# Refining a minibinder against a MerR-like DNA binding protein

The target, a bacterial MerR-like DNA binding protein or one domain of it: MNIYESSESIIQNLKDAGCDCETIERFMTNLQNGNEANGLKQLALHRKNLLASLHKDQKCIDCLDYLVYQMKKANNKQEPRKEKYL

The starting binder, 92 residues long: GWAKLRRYKRVAAQVDDWIVIAADFPKLQRKLKKFRRKFQGLLDKAEEALNTGDEDAIHEAAHNLKLAGYDAEDLRADLIVAQLLGPDAEDN

Predicted structure:
Amino acid sequence: MNIYESSESIIQNLKDAGCDCETIERFMTNLQNGNEANGLKQLALHRKNLLASLHKDQKCIDCLDYLVYQMKKANNKQEPRKEKYL
Amino acid sequence: GWAKLRRYKRVAAQVDDWIVIAADFPKLQRKLKKFRRKFQGLLDKAEEALNTGDEDAIHEAAHNLKLAGYDAEDLRADLIVAQLLGPDAEDN
């Protein structure tokens, strides 16, 4: 297995993880220069950014769900639906 | 209900561990301590709501804890990055 085939596999994995071309180029440069620690820092930063984006959307969905709960409660004053969990 | 409250109390304990780990990252440690105090307030409100049985208060407390849970996960990611970058990078 040559080094170019290994690099193509790594690049595809980074694309699948949502990395842009600039991020991929920086990571591959670090890997080629033997800077594995810097590469891991880049991956951790990308993971952190993905997580923040995920949580932004999850919070939006949760806020909508809370509004729906309030609207359903207002429409069903006599027999409000009871949440089973905290 | 009470099972969810126990789960979030475990999250609070994890944050306490992160505060200890963050001793070398003063800015992040202050952020963790501030969050931990807010999170304790949310836990206290949830426990009060469960004790009274006020369904609206229970639902609101659960909503707020869930939102804060995402913040806790984000802070854990901040700690992981800080450990990889090292203490001097926090000020840069």

The site is a helical surface running from target K41 to K73. It includes a lysine-rich stretch around K48, a polar middle with H55, K59 and D62, and the aromatic rings of Y66 and Y69. The binder lays its third helix along this surface.

Every structure and binding outcome described here is computed, not measured. Each candidate is built from the best design so far, called the reference, and compared with it. Replacements always refer to binder residues.

## 1. L50->I/E60->V/L67->V

With L50->I/E60->V/L67->V, predicted binding to the target gets much worse. In the reference, binder L50 rests against target L86, binder L67 against target K59, and binder E60 only grazes target Y66. The candidate has no reliable predicted placement, so its contacts cannot be compared. All three new residues are beta-branched and less suited to helices, which may contribute.

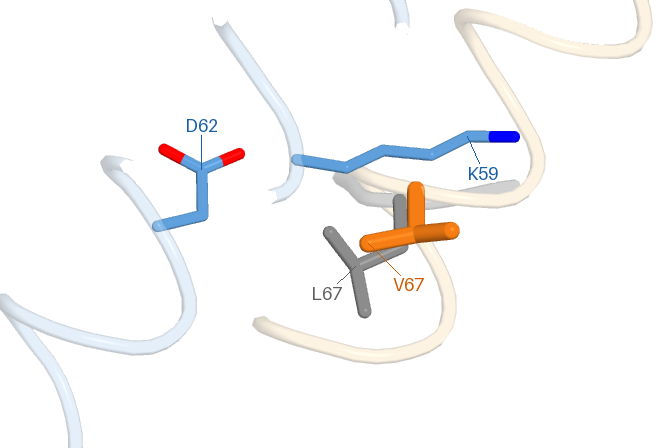
L67->V near target K59 and D62, with the old side chain gray, the new one orange and target residues blue. Dashes in these pictures mark polar contacts in a single prediction; some don't hold up in repeat predictions, and the text doesn't count them.

## 2. H59->N/D74->Y

Per the model, binding after H59->N/D74->Y moves sharply downward. Binder H59 lies against target Y66 and Y69, while binder D74 hydrogen-bonds to target H55. Asparagine removes a ring from the first position, and tyrosine puts a bulky one in place of the second's small carboxylate. Either could be disruptive, but the model finds no dependable arrangement to inspect.

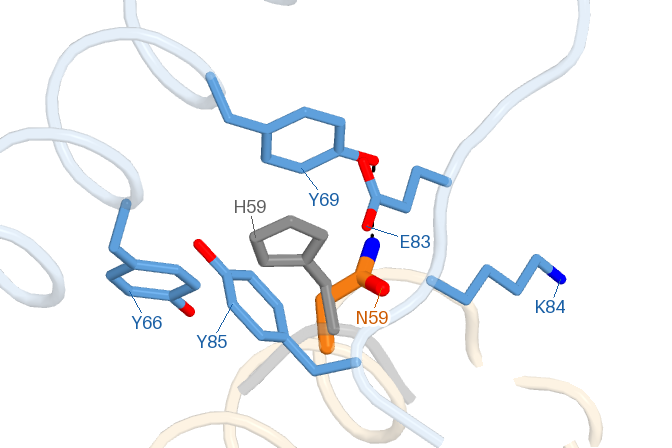
H59->N with target Y66, Y69, E83, K84 and Y85.

## 3. H59->Y/H63->F

H59->Y/H63->F renders the binder stickier toward the target in the prediction. The partners stay the same: binder position 59 meets target Y66 and Y69, and position 63 meets target D62, C63 and Y66. Larger, less polar rings plausibly cover this tyrosine-rich patch better than histidines do. The gain belongs to the pair, and both replacements enter the reference.

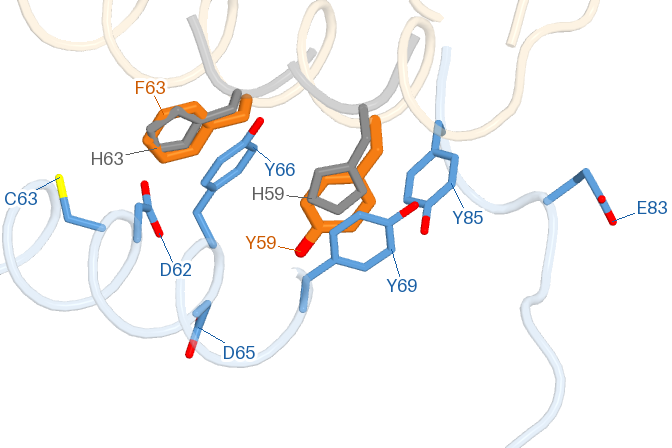
H59->Y and H63->F with target D62, C63, D65, Y66, Y69, E83 and Y85.

## 4. W2->L/D56->P/Q83->G

The predicted affinity conferred by W2->L/D56->P/Q83->G exceeds that of the reference. Binder positions 2, in the first helix, and 83, in a loop, make no lasting target contact before or after. Binder D56 gives up a hydrogen bond to target Y69 and a salt bridge to target K73, residues that proline merely brushes. Binder L85 also leaves target K41.

These contacts do not explain the gain. Proline can suit the first turn of a helix, where position 56 sits, so an effect on the binder's shape is conceivable. All three replacements are carried forward.

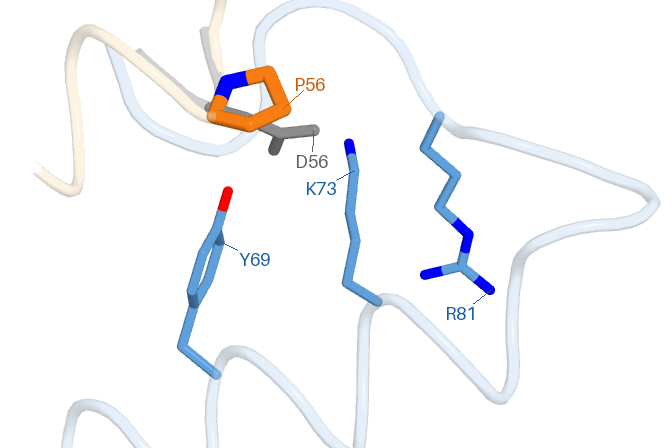
D56->P with target Y69, K73 and R81.

## 5. Y59->H/F63->H/D74->L

Given Y59->H/F63->H/D74->L, the candidate is expected to fall far short of the reference in binding. The restored histidines touch the same target residues as the rings they replace. Binder L74 reaches target L51 and A52 and still touches H55, but cannot form the aspartate's hydrogen bond to it. The added nonpolar contact apparently fails to make up for the smaller rings, the lost bond, or both.

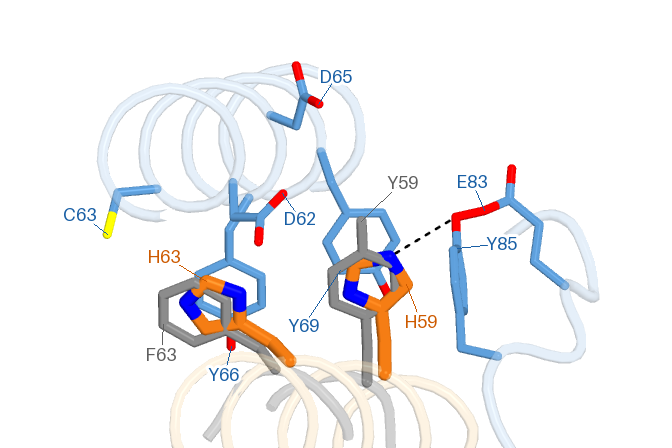
Y59->H and F63->H with target D62, C63, D65, Y66, Y69, E83 and Y85.

## 6. F63->P/E73->R

For F63->P/E73->R, the model expects binding to fall steeply. Binder F63 covers target D62, C63 and Y66, and binder E73 hydrogen-bonds to target H55. No trustworthy complex emerges for the candidate. Unlike position 56, position 63 lies well inside the helix, where proline interrupts backbone hydrogen bonding. The charge reversal at 73 is another possible cause.

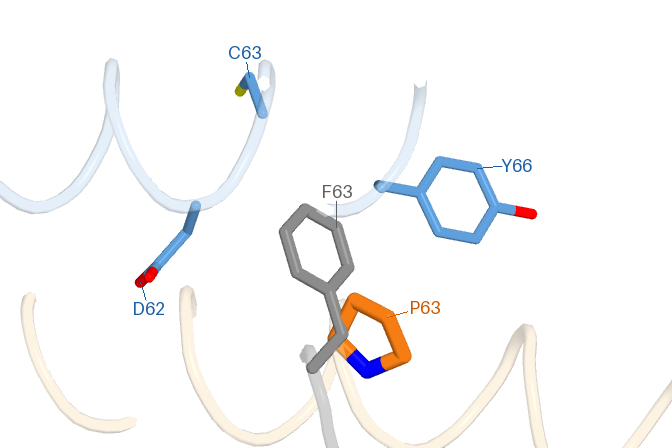
F63->P with target D62, C63 and Y66.

## 7. Y59->H/E60->K

When it comes to Y59->H/E60->K, predicted binding gets much worse. Binder H59 keeps target Y66 and Y69 but loses the tyrosine's contact with target Y85. Binder K60 leans on target Y66, as the glutamate does. The smaller ring may cover the patch less well, and extra positive charge may be unwelcome on this lysine-rich target, but the effects are not separated.

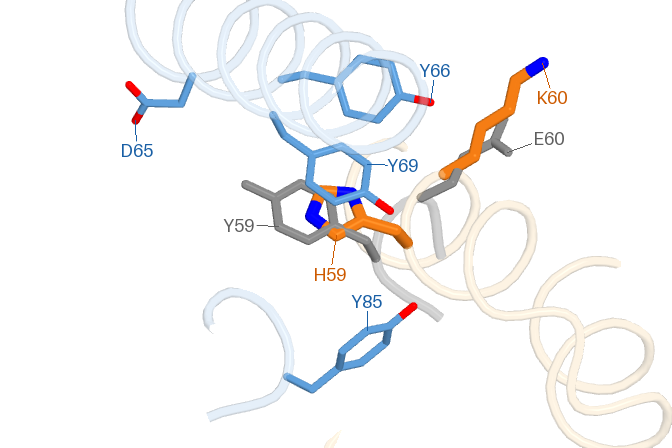
Y59->H and E60->K with target D65, Y66, Y69 and Y85.

## 8. K66->N/L67->V/E73->R

After K66->N/L67->V/E73->R, modelled binding drops far below the reference. These replacements all alter the middle of the interface, where binder K66 forms a salt bridge with target D62, binder L67 touches target K59, and binder E73 bonds to target H55. Asparagine lacks the charge for that bridge, valine is shorter than leucine, and arginine reverses a charge. The candidate's position on the target is too uncertain to show which matters.

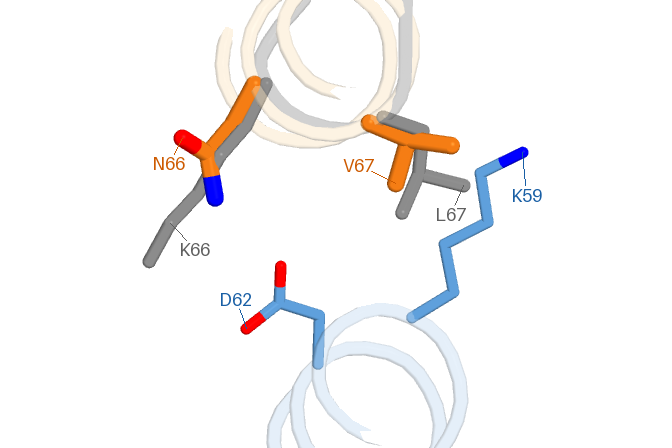
K66->N and L67->V with target K59 and D62, the candidate laid onto the earlier design's pose.

## 9. F63->W/A77->Y

F63->W/A77->Y is predicted to leave the binder much less sticky toward the target. Both replacements add bulk where the surfaces already meet: binder F63 against target D62, C63 and Y66, and binder A77 against target K48. Crowding is a reasonable guess, although the model cannot settle on a placement that would confirm it.

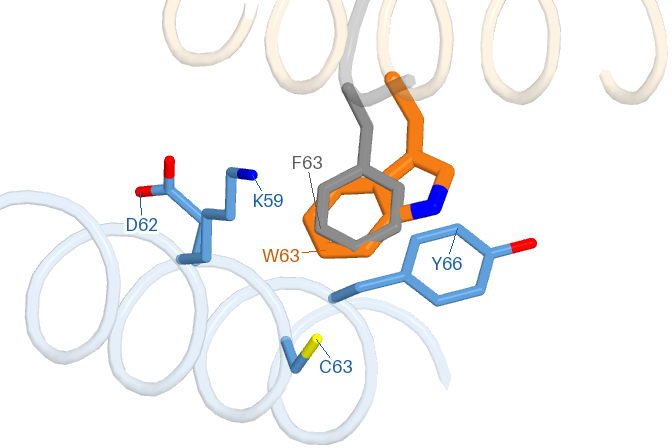
F63->W with target K59, D62, C63 and Y66.

## 10. F63->L/R76->Y

The computed affinity with F63->L/R76->Y trails that of the reference by a wide margin. Binder L63 still touches target D62 and Y66 but no longer reaches C63. Binder R76 sits near the like-charged target R47, and tyrosine removes that pairing without making a stable contact of its own. Since easing repulsion should help, the loss of the flat ring at 63 is the likelier explanation, though it is not isolated.

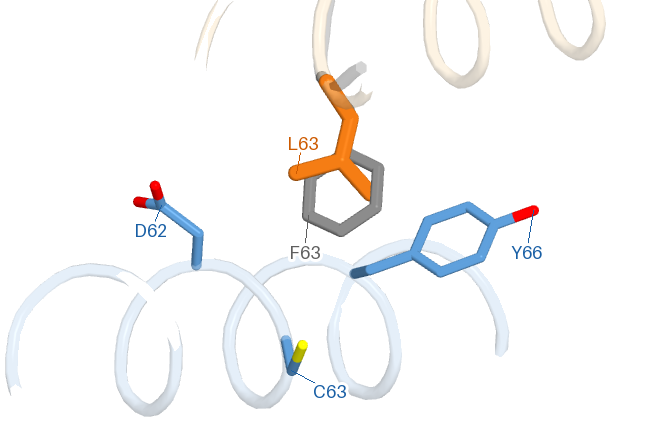
F63->L with target D62, C63 and Y66.

## 11. Y59->F/D74->H

Given Y59->F/D74->H, the candidate is expected to bind far less well than the reference. Binder F59, lacking the hydroxyl, keeps target Y66 and Y69 but loses Y85. Binder H74 retains a hydrogen bond to target H55 and adds contact with L51 and A52. Elsewhere, binder Y70 loses its backbone hydrogen bond to target H55, and binder V81 leaves target K48. These changes suggest that the helix sits differently, so a preserved local bond need not mean a preserved interface.

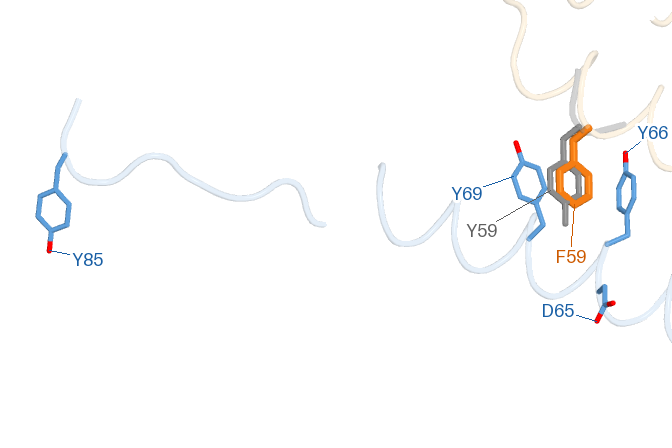
Y59->F with target D65, Y66, Y69 and Y85.

## 12. Y59->H/K66->L/A77->L

For Y59->H/K66->L/A77->L, the model expects a large fall in binding. Binder H59 leaves target Y66, hydrogen-bonds to Y69 and picks up R81. Binder L66 still touches target D62 but has no charge for the salt bridge, while binder L77 adds target L51 to its K48 contact. Binder E60 loses target Y66, binder F63 loses target D62, and binder Y70 loses its backbone bond to target H55. The new contacts seem a poor trade for this loosening of the center.

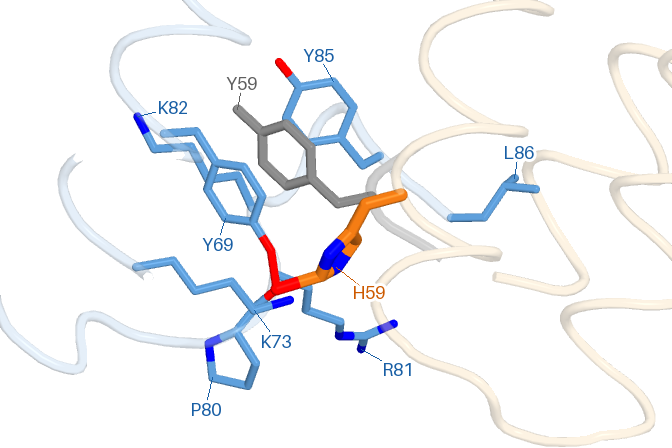
Y59->H with target Y69, K73, P80, R81, K82, Y85 and L86.

## 13. L67->W/Y70->Q

With L67->W/Y70->Q, predicted binding gets much worse. Binder Y70 spans target H55, Q58, K59 and D62, with hydrogen bonds to H55 and D62, whereas glutamine only touches H55. Binder W67 extends beyond the leucine's contact with target K59 to reach D62 and C63, hydrogen-bonding to D62. Meanwhile, binder E60, F63 and D74 lose packing against target Y66, C63 and H55, respectively. A large ring at 67 apparently cannot stand in for the one at 70.

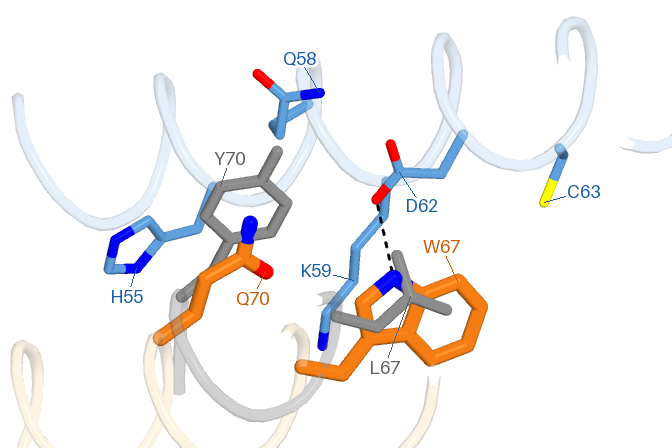
Y70->Q and L67->W with target H55, Q58, K59, D62 and C63.

## 14. N64->F/D88->L

Per the model, binding after N64->F/D88->L moves upward. Binder position 64 is in the third helix and position 88 is in a loop, and neither holds a consistent target contact before or after. Both trade a polar side chain for a hydrophobic one, which might affect the binder's own packing, but the interface contacts offer no explanation. Both replacements join the reference.

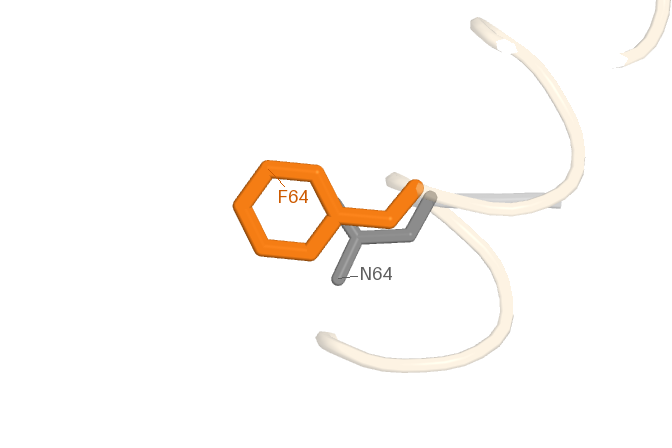
N64->F, with no target residue close enough to be drawn.

## 15. E60->L/A77->D

E60->L/A77->D makes the binder much less sticky toward the target, according to the prediction. Binder L60 rests on target Y66 as the glutamate does. Binder D77 keeps the alanine's contact with target K48 and adds a salt bridge to R47, and binder L88 gains target L40. The added contacts do not account for the decline. Aspartate's poor helix propensity or the lost charge at 60 could be responsible.

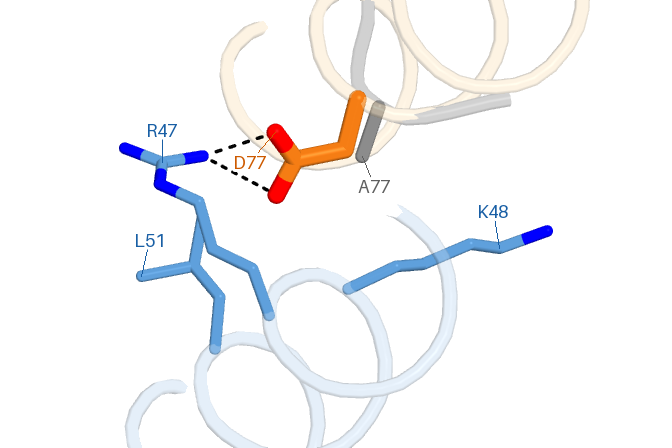
A77->D with target R47, K48 and L51.

## 16. Y59->H/F63->H

The predicted affinity conferred by Y59->H/F63->H trails that of the reference. Binder position 59 still meets target Y66 and Y69, and position 63 still meets target D62, C63 and Y66. This reverses candidate 3 in a later background and supports the idea that the larger, less polar rings suit the patch better. The decline is milder than in candidate 5, hinting that D74->L carries its own cost, although the references differ.

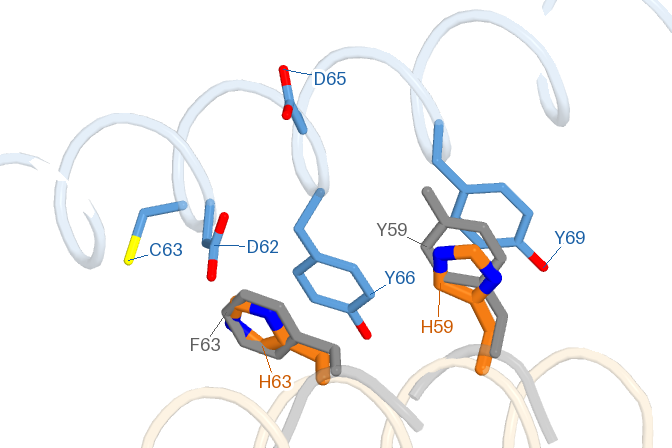
F63->H and Y59->H with target D62, C63, D65, Y66 and Y69.

## 17. K66->S/Y70->G

Given K66->S/Y70->G, the candidate is expected to fall well short of the reference in binding. Binder K66 and Y70 both engage target D62, through a salt bridge and a hydrogen bond, and Y70 also covers target H55, Q58 and K59. Serine and glycine are too small to reproduce these side-chain interactions, and glycine tends to weaken helices. The model yields no convincing placement, consistent with the loss of a central anchor.

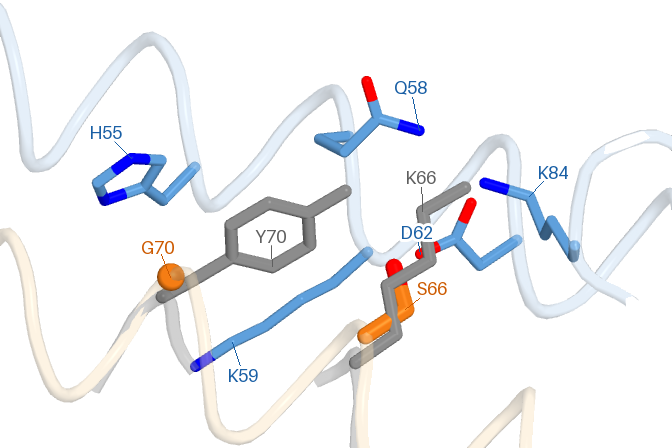
Y70->G and K66->S with target H55, Q58, K59, D62 and K84.

## 18. E55->D/A77->M

For E55->D/A77->M, the model expects binding to fall. In the reference, binder E55 hydrogen-bonds to target Y69 and forms a salt bridge with target K73. The shorter aspartate only skims Y69. Binder M77 adds target A44 and R47 to its K48 contact, and binder R76 no longer sits close to target R47. Those changes look helpful, so lost reach at 55 is a plausible cause, though methionine's bulk may also matter.

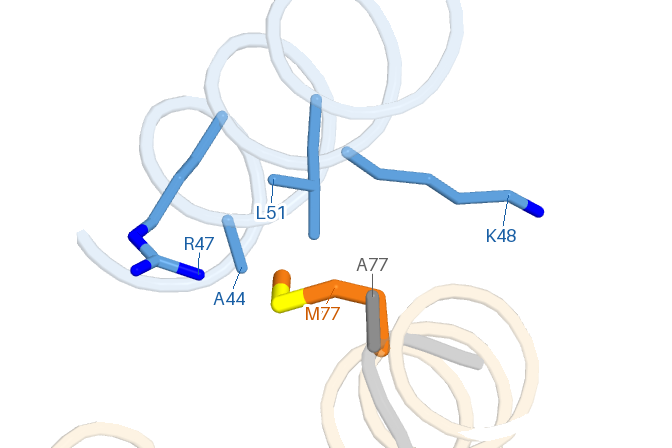
A77->M with target A44, R47, K48 and L51.

## The resulting design

The best design overall is candidate 14, which carries W2->L/D56->P/H59->Y/H63->F/N64->F/Q83->G/D88->L. It is predicted to bind far better than the starting binder, and its interface is modelled with confidence.

Its sequence: GLAKLRRYKRVAAQVDDWIVIAADFPKLQRKLKKFRRKFQGLLDKAEEALNTGDEPAIYEAAFFLKLAGYDAEDLRADLIVAGLLGPLAEDN

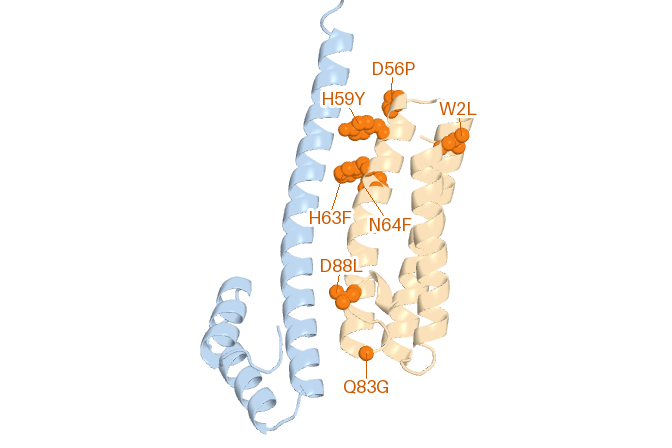
The whole final complex, with the target pale blue, the binder pale orange and side chains that differ from the start as orange spheres.

## What this target wants from a binder

The predictions favor an unbroken helix presenting aromatic rings along the site. The best-supported preference is the pair of binder Y59 and F63, which together cover target D62, C63, Y66 and Y69 and outperform histidines in both direct comparisons. Binder Y70 appears to anchor the middle, spanning target H55, Q58, K59 and D62, with binder L67 alongside.

Around these rings, the favored design matches the target's polar groups. Binder K66 pairs with target D62, binder D71 with target K59, and binder D78 with target K48. Binder E73 and D74 flank target H55, and binder E55 has the length to reach target Y69 and K73. At the other end, a small binder A77 sits against target K48, and binder V81 covers target A44, L45 and K48.

The predictions disfavor candidates that shrink the central rings, enlarge position 63 or 77, remove the charge at 60, 66 or 74, reverse it at 73, or put proline or glycine in mid-helix. Because replacements always come in groups, these are warnings about combinations more than verdicts on single residues. Extra contacts alone are a poor guide: several candidates gain them and lose predicted affinity, while others improve with no new contact at the replaced positions.